Designing a minibinder against a rubrerythrin subfamily protein

A tryptophan side chain, broad and largely nonpolar, marked one end of an otherwise glutamate-rich site on the target, a rubrerythrin subfamily protein from Gammaproteobacteria. All structures and binding outcomes described here were predicted by computation, and none was measured.

Target sequence: MSNQQLGDFLAHSVELESEARERYLELAQAMIAHHNTDVAGFFNRMAEESRLHLEEVAEIAQDIELPGLKAWEFGWPEEESPEAVSYEAVHYRMSLRQAMLLALENERAAEKFYRSFADASSDGETRHLAAQFSAEEASHAAQLEKMLGKLPPDREHHLEEDDQPHMPE

Starting binder sequence: SERARNRAIYQKQLDLLAEIVDALLASPNPAVRAIGEAGQRRLDALRLLIDRPNPPPPSYLREERYRLARVVRENQ

In silico complex, binder last:
């Protein structure tokens, strides 16, 4: 009753960042298991960024009663793309470039979600906060793009010896 | 520890899946209930795997969770 749009937004933000953190930790663990330590390190850093954002959301929400949304009640704009694309692109010998591209897709998806939430909200505080979170995700995406521009090309491109298709596990 | 953290992530996914399966089982639509019964069997099997040294990745649970959540939403 007080500010249902803000509570709804914060509940979505918590779930979005929590899922992102968990996915990055899972990816990091898979890379460690296959000795891809540089990529594991990158995914662990991405998980830490999501954790810090969760702490920020928790502080904003500390005096707000969040709705107890059921697992099916979250309004994600593109329900199948983040999970399917992420796991199809993951393989144990993925390059740092490939890992950064995956993360970039996630940052862009989060930016789009927050922007759409801001555009759909009639509450001024909710619009402002959602727009702020969208801009933060856009900034993270820009940093990844800058890092990608500094990486050398993948040196194993011409060999095509490592990837999911030739090892159909 | 890393093992405890990974177990907690897996358990969260199982709990979310269980919530969805419960909603499917409570549906007045017998076709939806049948989907819920299949989901329950899958959930029970996955629960046996959580404490194994090398459980399947949580991505298996997420894919099933999103698919079944869609069934719940579409039959509300």
């Amino acid at each position: 009753m007080s500010n249902q749009q803000l509570g709804d937004f914060l509940a979505h933000s918590v779930e979005l960042e929590s899922e992102a953190r968990e996915r990055y930790l899972e990816l990091a663990q898979a890379m460690i298991a296959h000795h891809n330590t540089d990529v594991a390190g990158f995914f662990n850093r991405m998980a830490e960024e999501s954790r810090l954002h969760l702490e920020e959301v928790a502080e904003i929400a500390q005096d707000i009663e969040l709705p107890g949304l059921k697992a099916w009640e979250f309004g994600w704009p593109e329900e199948e793309s983040p999970e399917a694309v992420s796991y199809e692109a993951v393989h144990y010998r993925m390059s740092l470039r490939q890992a950064m591209l995956l993360a970039l897709e996630n940052e862009r998806a989060a930016e789009k979600f927050y922007r759409s939430f801001a555009d759909a909200s009639s509450d001024g505080e909710t619009r402002h906060l959602a727009a702020q979170f969208s801009a933060e995700e856009a900034s993270h995406a820009a940093q990844l793009e800058k890092m990608l521009g500094k990486l050398p090309p993948d040196r194993e491109h011409h060999l095509e010896e490592d990837d999911q298709p030739h090892m159909p596990e | 520890s890393e093992r405890a953290r990974n177990r907690a992530i897996y358990q969260k996914q199982l709990d979310l899946l269980a919530e969805i399966v419960d909603a499917l089982l409570a549906s007045p639509n017998p076709a939806v209930r049948a989907i819920g019964e299949a989901g329950q069997r899958r959930l029970d099997a996955l629960r046996l795997l959580i404490d194994r040294p090398n459980p399947p990745p949580p991505s298996y649970l997420r894919e099933e969770r999103y698919r079944l959540a869609r069934v719940v939403r579409e039959n509300q």

The 76-residue binder laid its first and third helices across the site, from target Trp72 to target Glu26. Each mutant was made from the best design so far, called the template, and compared with it.

The first mutant was I20V/R70K. In the first helix, Ile20 had rested on target Ala71 and Trp72; in the third, Arg70 had grazed target Glu79. The pair ranked better and was kept. Val20 retained Trp72, Lys70 lay against Glu79, and binder Arg65 reached Ala71, although neither change could be credited separately.

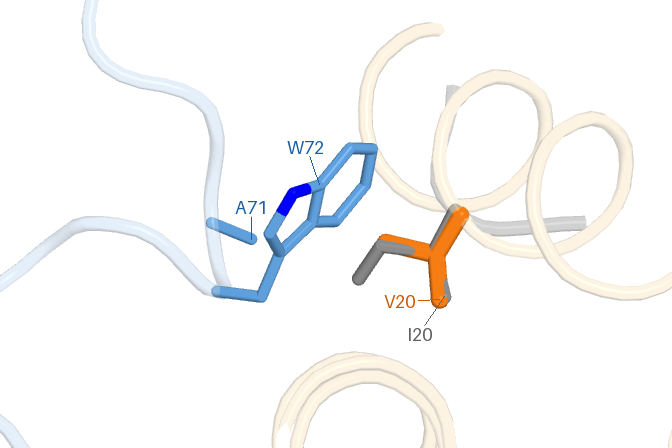
I20V beside target Ala71 and Trp72, with the old side chain gray, the new one orange and target residues blue. Throughout, dashed lines are the polar contacts of just the one model drawn; the text goes by what most predictions agree on, which may be fewer bonds.

R5L replaced a first-helix arginine that leaned on target Leu25. The calculation disfavored it, and Arg5 stayed. Leucine touched the same residue, so the contacts offered no explanation.

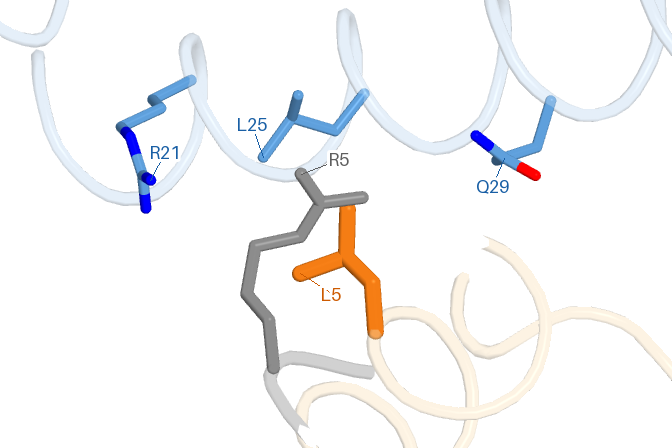
R5L near target Arg21, Leu25 and Gln29.

A69M enlarged a third-helix alanine seated against target Ala71 and Trp72. It came out far behind in the prediction and was dropped. The binder could no longer be placed reliably, probably because methionine did not fit a space suited to a methyl group.

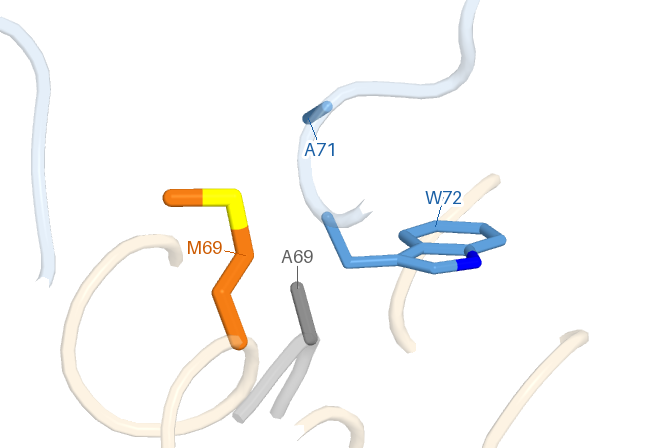
A69M with target Ala71 and Trp72.

Next came L16R/S59V/Y66R. Leu16, in the first helix, had no lasting partner; in the third, Ser59 hydrogen-bonded to target Glu26 and touched target Tyr87, while Tyr66 lay on target Glu80. Superior by the score, this mutant became the template. Arg16 and Arg66 formed salt bridges with target Glu15 and Glu80, respectively, and Val59 kept only Tyr87. Positive charge plausibly suited this acidic surface, though no change was tested alone.

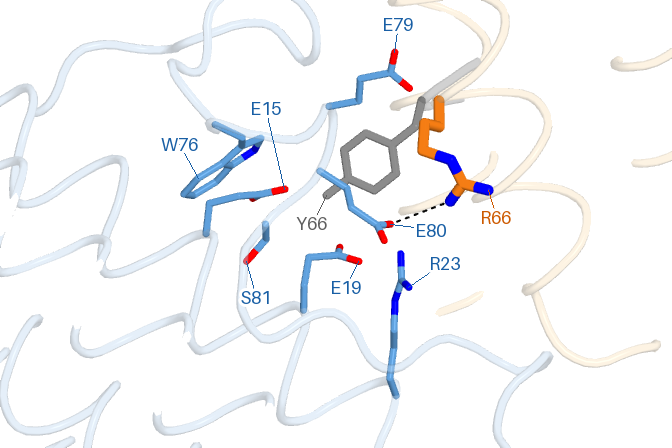
Y66R among target residues including Glu19, Trp76, Glu79 and Glu80.

P55L/P58F replaced Pro55, a loop residue without a regular target contact, and Pro58, which met target Glu26 from the start of the third helix. The mutant ranked worse and was set aside. Phe58 kept Glu26 and added a backbone hydrogen bond to it, Leu55 found no partner, and binder Arg65 left target Ala71. Losing either rigid proline might have loosened the local backbone.

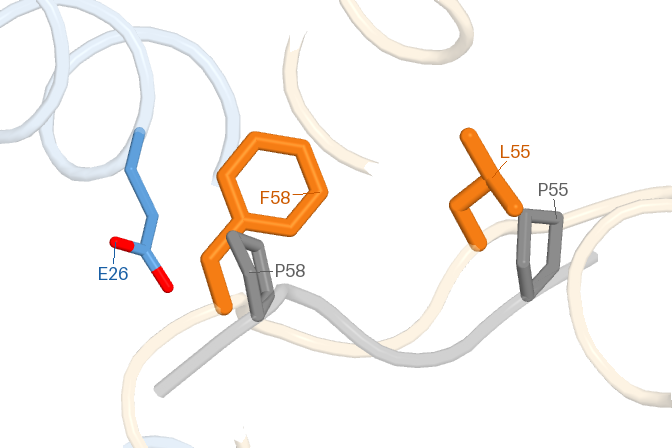
P58F and P55L with target Glu26.

N6L/P58F/E63S combined the same replacement of Pro58 with changes at Asn6, which hydrogen-bonded to target Gln29, and Glu63, which had no steady partner. The calculation favored it, and all three changes were carried forward. In a shifted pose, Leu6 lay against target Glu26 and Gln29, while Phe58 spread over target Glu19, Glu22 and Arg23 and made a backbone hydrogen bond to Glu26. The nonpolar side chains may have helped by covering the carbon stems of these polar residues. Phenylalanine was evidently tolerated, casting suspicion on P55L in the preceding mutant.

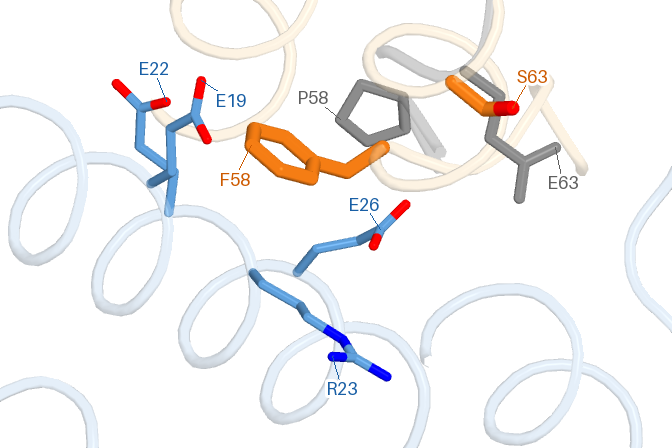
P58F and E63S with target Glu19, Glu22, Arg23 and Glu26, the old binder overlaid on the new pose.

In K12Q/P56T, the first-helix lysine had made a salt bridge to target Glu22 and a hydrogen bond to target Ser18, and the loop proline had brushed target Glu26 and His166. The result was inferior by the score, so the template stood. Thr56 reached target Pro168, but Gln12 scarcely met Glu22. The lost charge pair was one likely cost, inseparable here from the loop change.

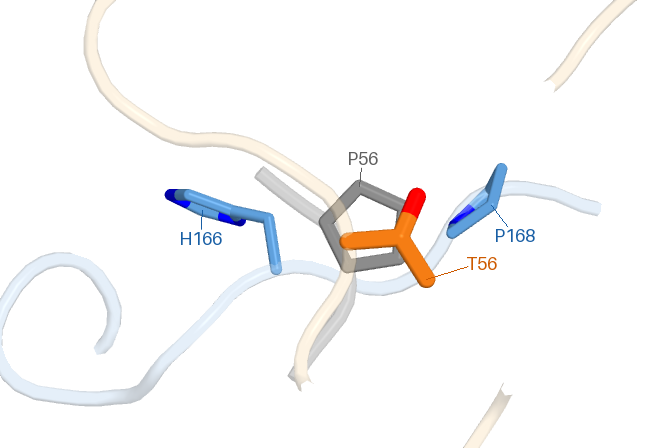
P56T beside target His166 and Pro168.

Q13N shortened a first-helix amide that hydrogen-bonded to target Glu22. It came out ahead and was adopted. Asn13 preserved the bond, perhaps with less flexibility to give up. Elsewhere, binder Leu6 gained target Leu25 and binder Lys70 paired with target Glu78, while binder Tyr10 lost target Glu26, so the benefit may have been indirect.

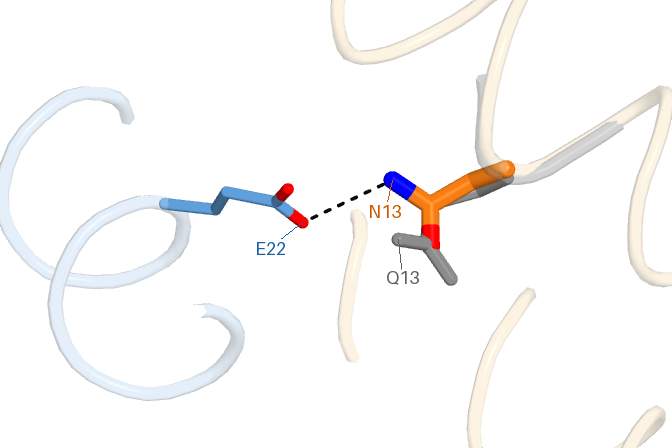
Q13N with target Glu22.

R5Q/R66E removed two arginines. Arg5 sat on target Leu25, near the like charge of target Arg21; Arg66 by now bridged target Glu19 and Glu83 and rested on target Trp76. This mutant ranked far worse and was discarded. The binder took a different pose in which neither new residue held a contact. Placing a negative charge among glutamates was the likeliest cause, although R5Q could have contributed.

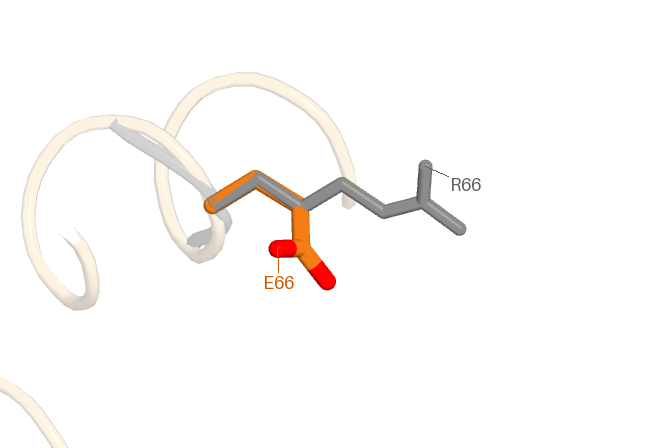
R66E, with the old binder overlaid on the new pose.

Y60E/E74K altered the third helix, where Tyr60 lay on target Met167 and Pro168 and Glu74 had no consistent contact. The pair came out behind and was not retained. Neither new side chain engaged the target, and binder Pro56 lost Pro168. Glutamate was presumably a poor substitute for a ring on that nonpolar patch, but the effect of E74K was not separated.

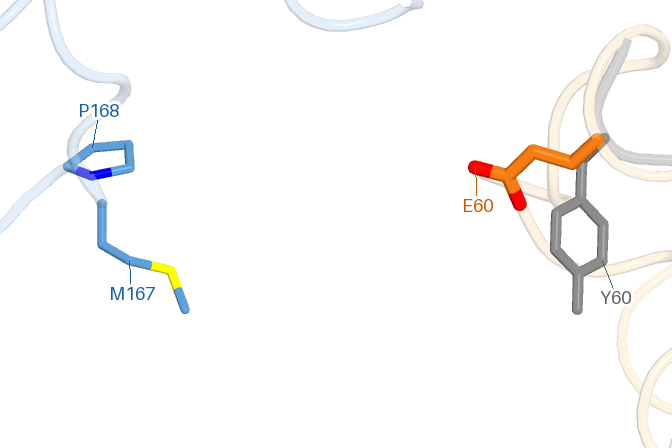
Y60E near target Met167 and Pro168.

A23V/E74K paired that charge reversal with enlargement of a first-helix alanine touching target Trp72. It was disfavored, leaving the template unchanged. Val23 still met Trp72 and Lys74 remained free, while binder Lys70 lost its salt bridge to target Glu78. Either change could have been responsible.

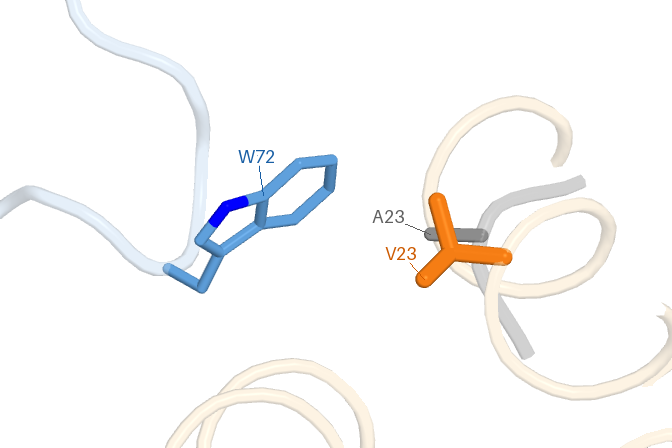
A23V beside target Trp72.

E2A/P55L changed two peripheral residues: Glu2 skimmed target Leu25 and Gln29, and Pro55 now skimmed target Pro165 and His166. The mutant was far inferior by the score and was dropped. Ala2 grazed only Gln29, Leu55 had no partner, and binder Val59 and Tyr60 lost target Arg23 and Pro168, respectively, suggesting a disturbance spreading from the loop.

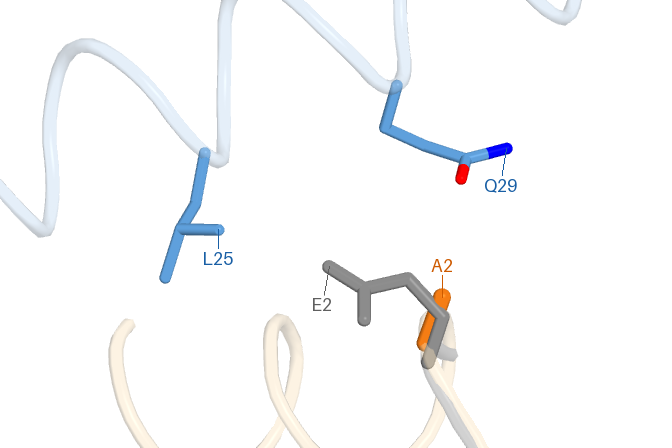
E2A with target Leu25 and Gln29.

P55L was then made alone, replacing the proline at the edge of target Pro165 and His166. It ranked far worse, so Pro55 stayed. Leucine again made no lasting contact, and binder Val59 again left target Arg23. This change was thus sufficient for a large setback, probably because proline shaped the loop.

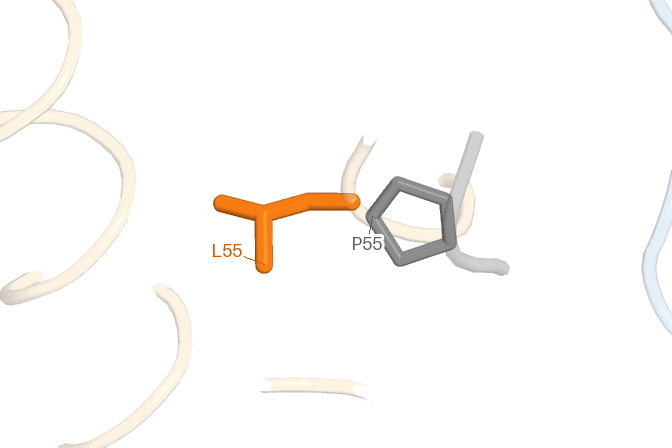
P55L, with the old binder superimposed on the new pose.

V20I/P55L/E74K restored isoleucine where Val20 touched target Trp72, alongside changes at the lightly engaged Pro55 and the free Glu74. The calculation strongly disfavored the combination, and none of it was kept. Ile20 regained target Ala71, but the pose shifted and binder Asn13 lost its hydrogen bond to target Glu22. With P55L present, isoleucine could not be blamed.

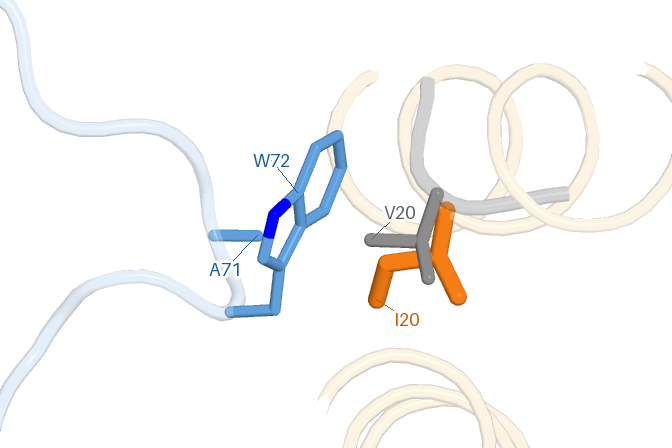
V20I beside target Ala71 and Trp72.

V20I/Y60R/E74R again changed the valine on target Trp72, together with the tyrosine on target Met167 and Pro168 and the unpartnered Glu74. It came out far behind and was discarded, yielding no dependable pose. Loss of the aromatic ring was a plausible contributor, but both mutants that replaced Tyr60 had also reversed the charge at position 74.

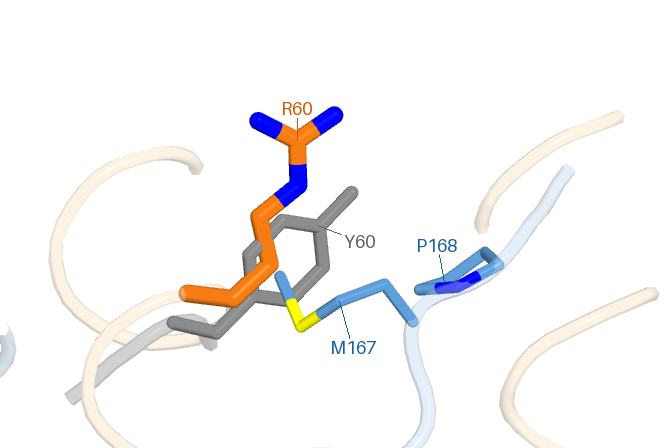
Y60R with target Met167 and Pro168, the mutant overlaid on the template's pose.

P56N put a polar amide in place of the loop proline that now nestled against target His166 and Pro168. The mutant ranked far worse, and Pro56 remained. Asn56 only brushed target Pro165, the pose moved, binder Pro57 left target Tyr87, and binder Phe58 lost target Glu22 and its hydrogen bond to target Glu26. Proline probably supplied both nonpolar surface and a backbone that positioned its neighbors.

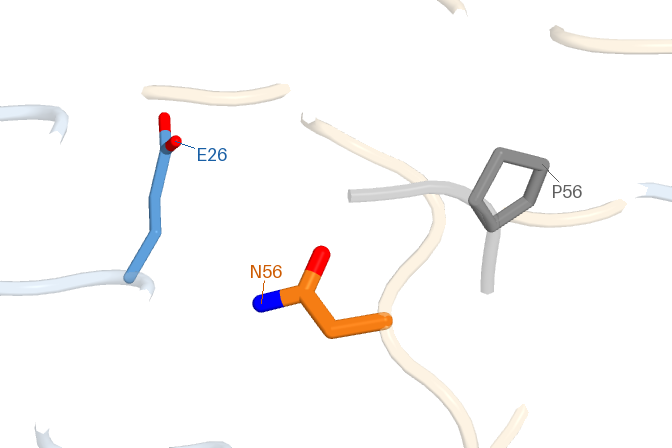
P56N with target Glu26, the old binder overlaid on the new pose.

E19Y/N54G affected both ends of the interface. Binder Glu19 paired with target Lys70 and touched target Trp72; loop residue Asn54 lay on target Pro165 and hydrogen-bonded to the backbones of target Gln164 and His166. Strongly disfavored by the calculation, the mutant was set aside. No trustworthy pose emerged, and the lost salt bridge, a more flexible loop or both could have been the cause.

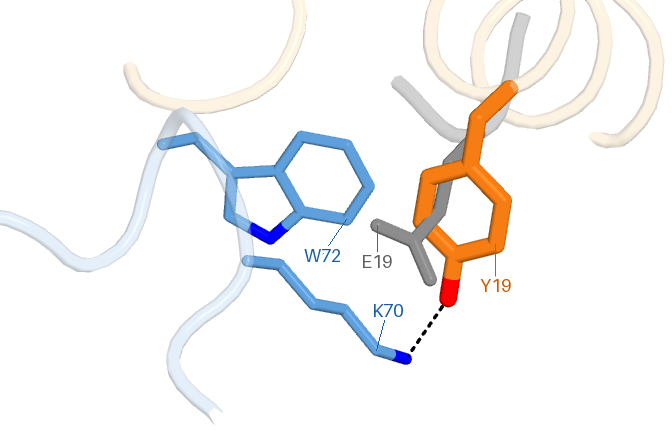
E19Y near target Lys70 and Trp72.

E74K alone reversed the charge of the third-helix glutamate that lacked a steady target partner. It came out far behind and was not kept. Lys74 grazed target Lys70, the pose shifted, binder Pro56 and Tyr60 lost target Pro168, and binder Val59 lost target Arg23. An unfavorable electrostatic effect was possible, since every mutant with a positive residue here fell behind. The contacts did not explain why Y60E/E74K and A23V/E74K suffered less, and those mutants could not establish that Y60E or A23V was harmful.

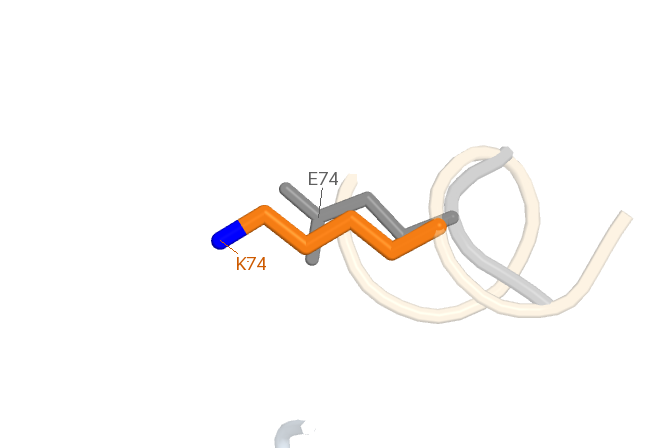
E74K, with the old binder superimposed on the new pose.

The best design was therefore the template established by Q13N. It carried N6L/Q13N/L16R/I20V/P58F/S59V/E63S/Y66R/R70K, ranked far better than the starting binder and had a confidently predicted interface.

Final binder sequence: SERARLRAIYQKNLDRLAEVVDALLASPNPAVRAIGEAGQRRLDALRLLIDRPNPPPFVYLRSERRRLAKVVRENQ

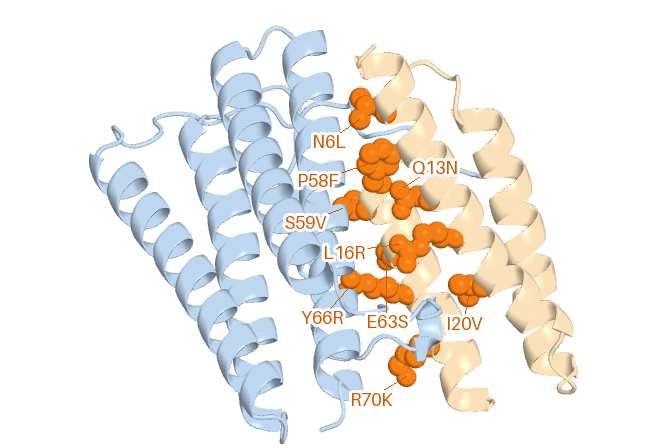
The final complex, with the target pale blue, the binder pale orange and side chains that differ from the start as orange spheres.

Against this target, the predictions favored positive side chains facing the glutamates: binder Lys12, Arg16, Arg62, Arg65, Arg66 and Lys70 opposite target Glu15, Glu19, Glu22, Glu78 and Glu83, supported by the short amide of binder Asn13. Around target Trp72 they favored compact nonpolar residues at binder positions 20, 23, 69 and 72, with binder Glu19 meeting target Lys70. In the preferred design, binder Leu6, Phe58 and Val59 covered the target helix from Glu22 to Gln29, while binder Asn54, Pro56, Pro57 and Tyr60 held target residues 164 to 168. The predictions argued most clearly against bulk at binder position 69, replacing Pro55 or Pro56, leucine at position 5 and positive charge at position 74, and less directly against an acid at position 66.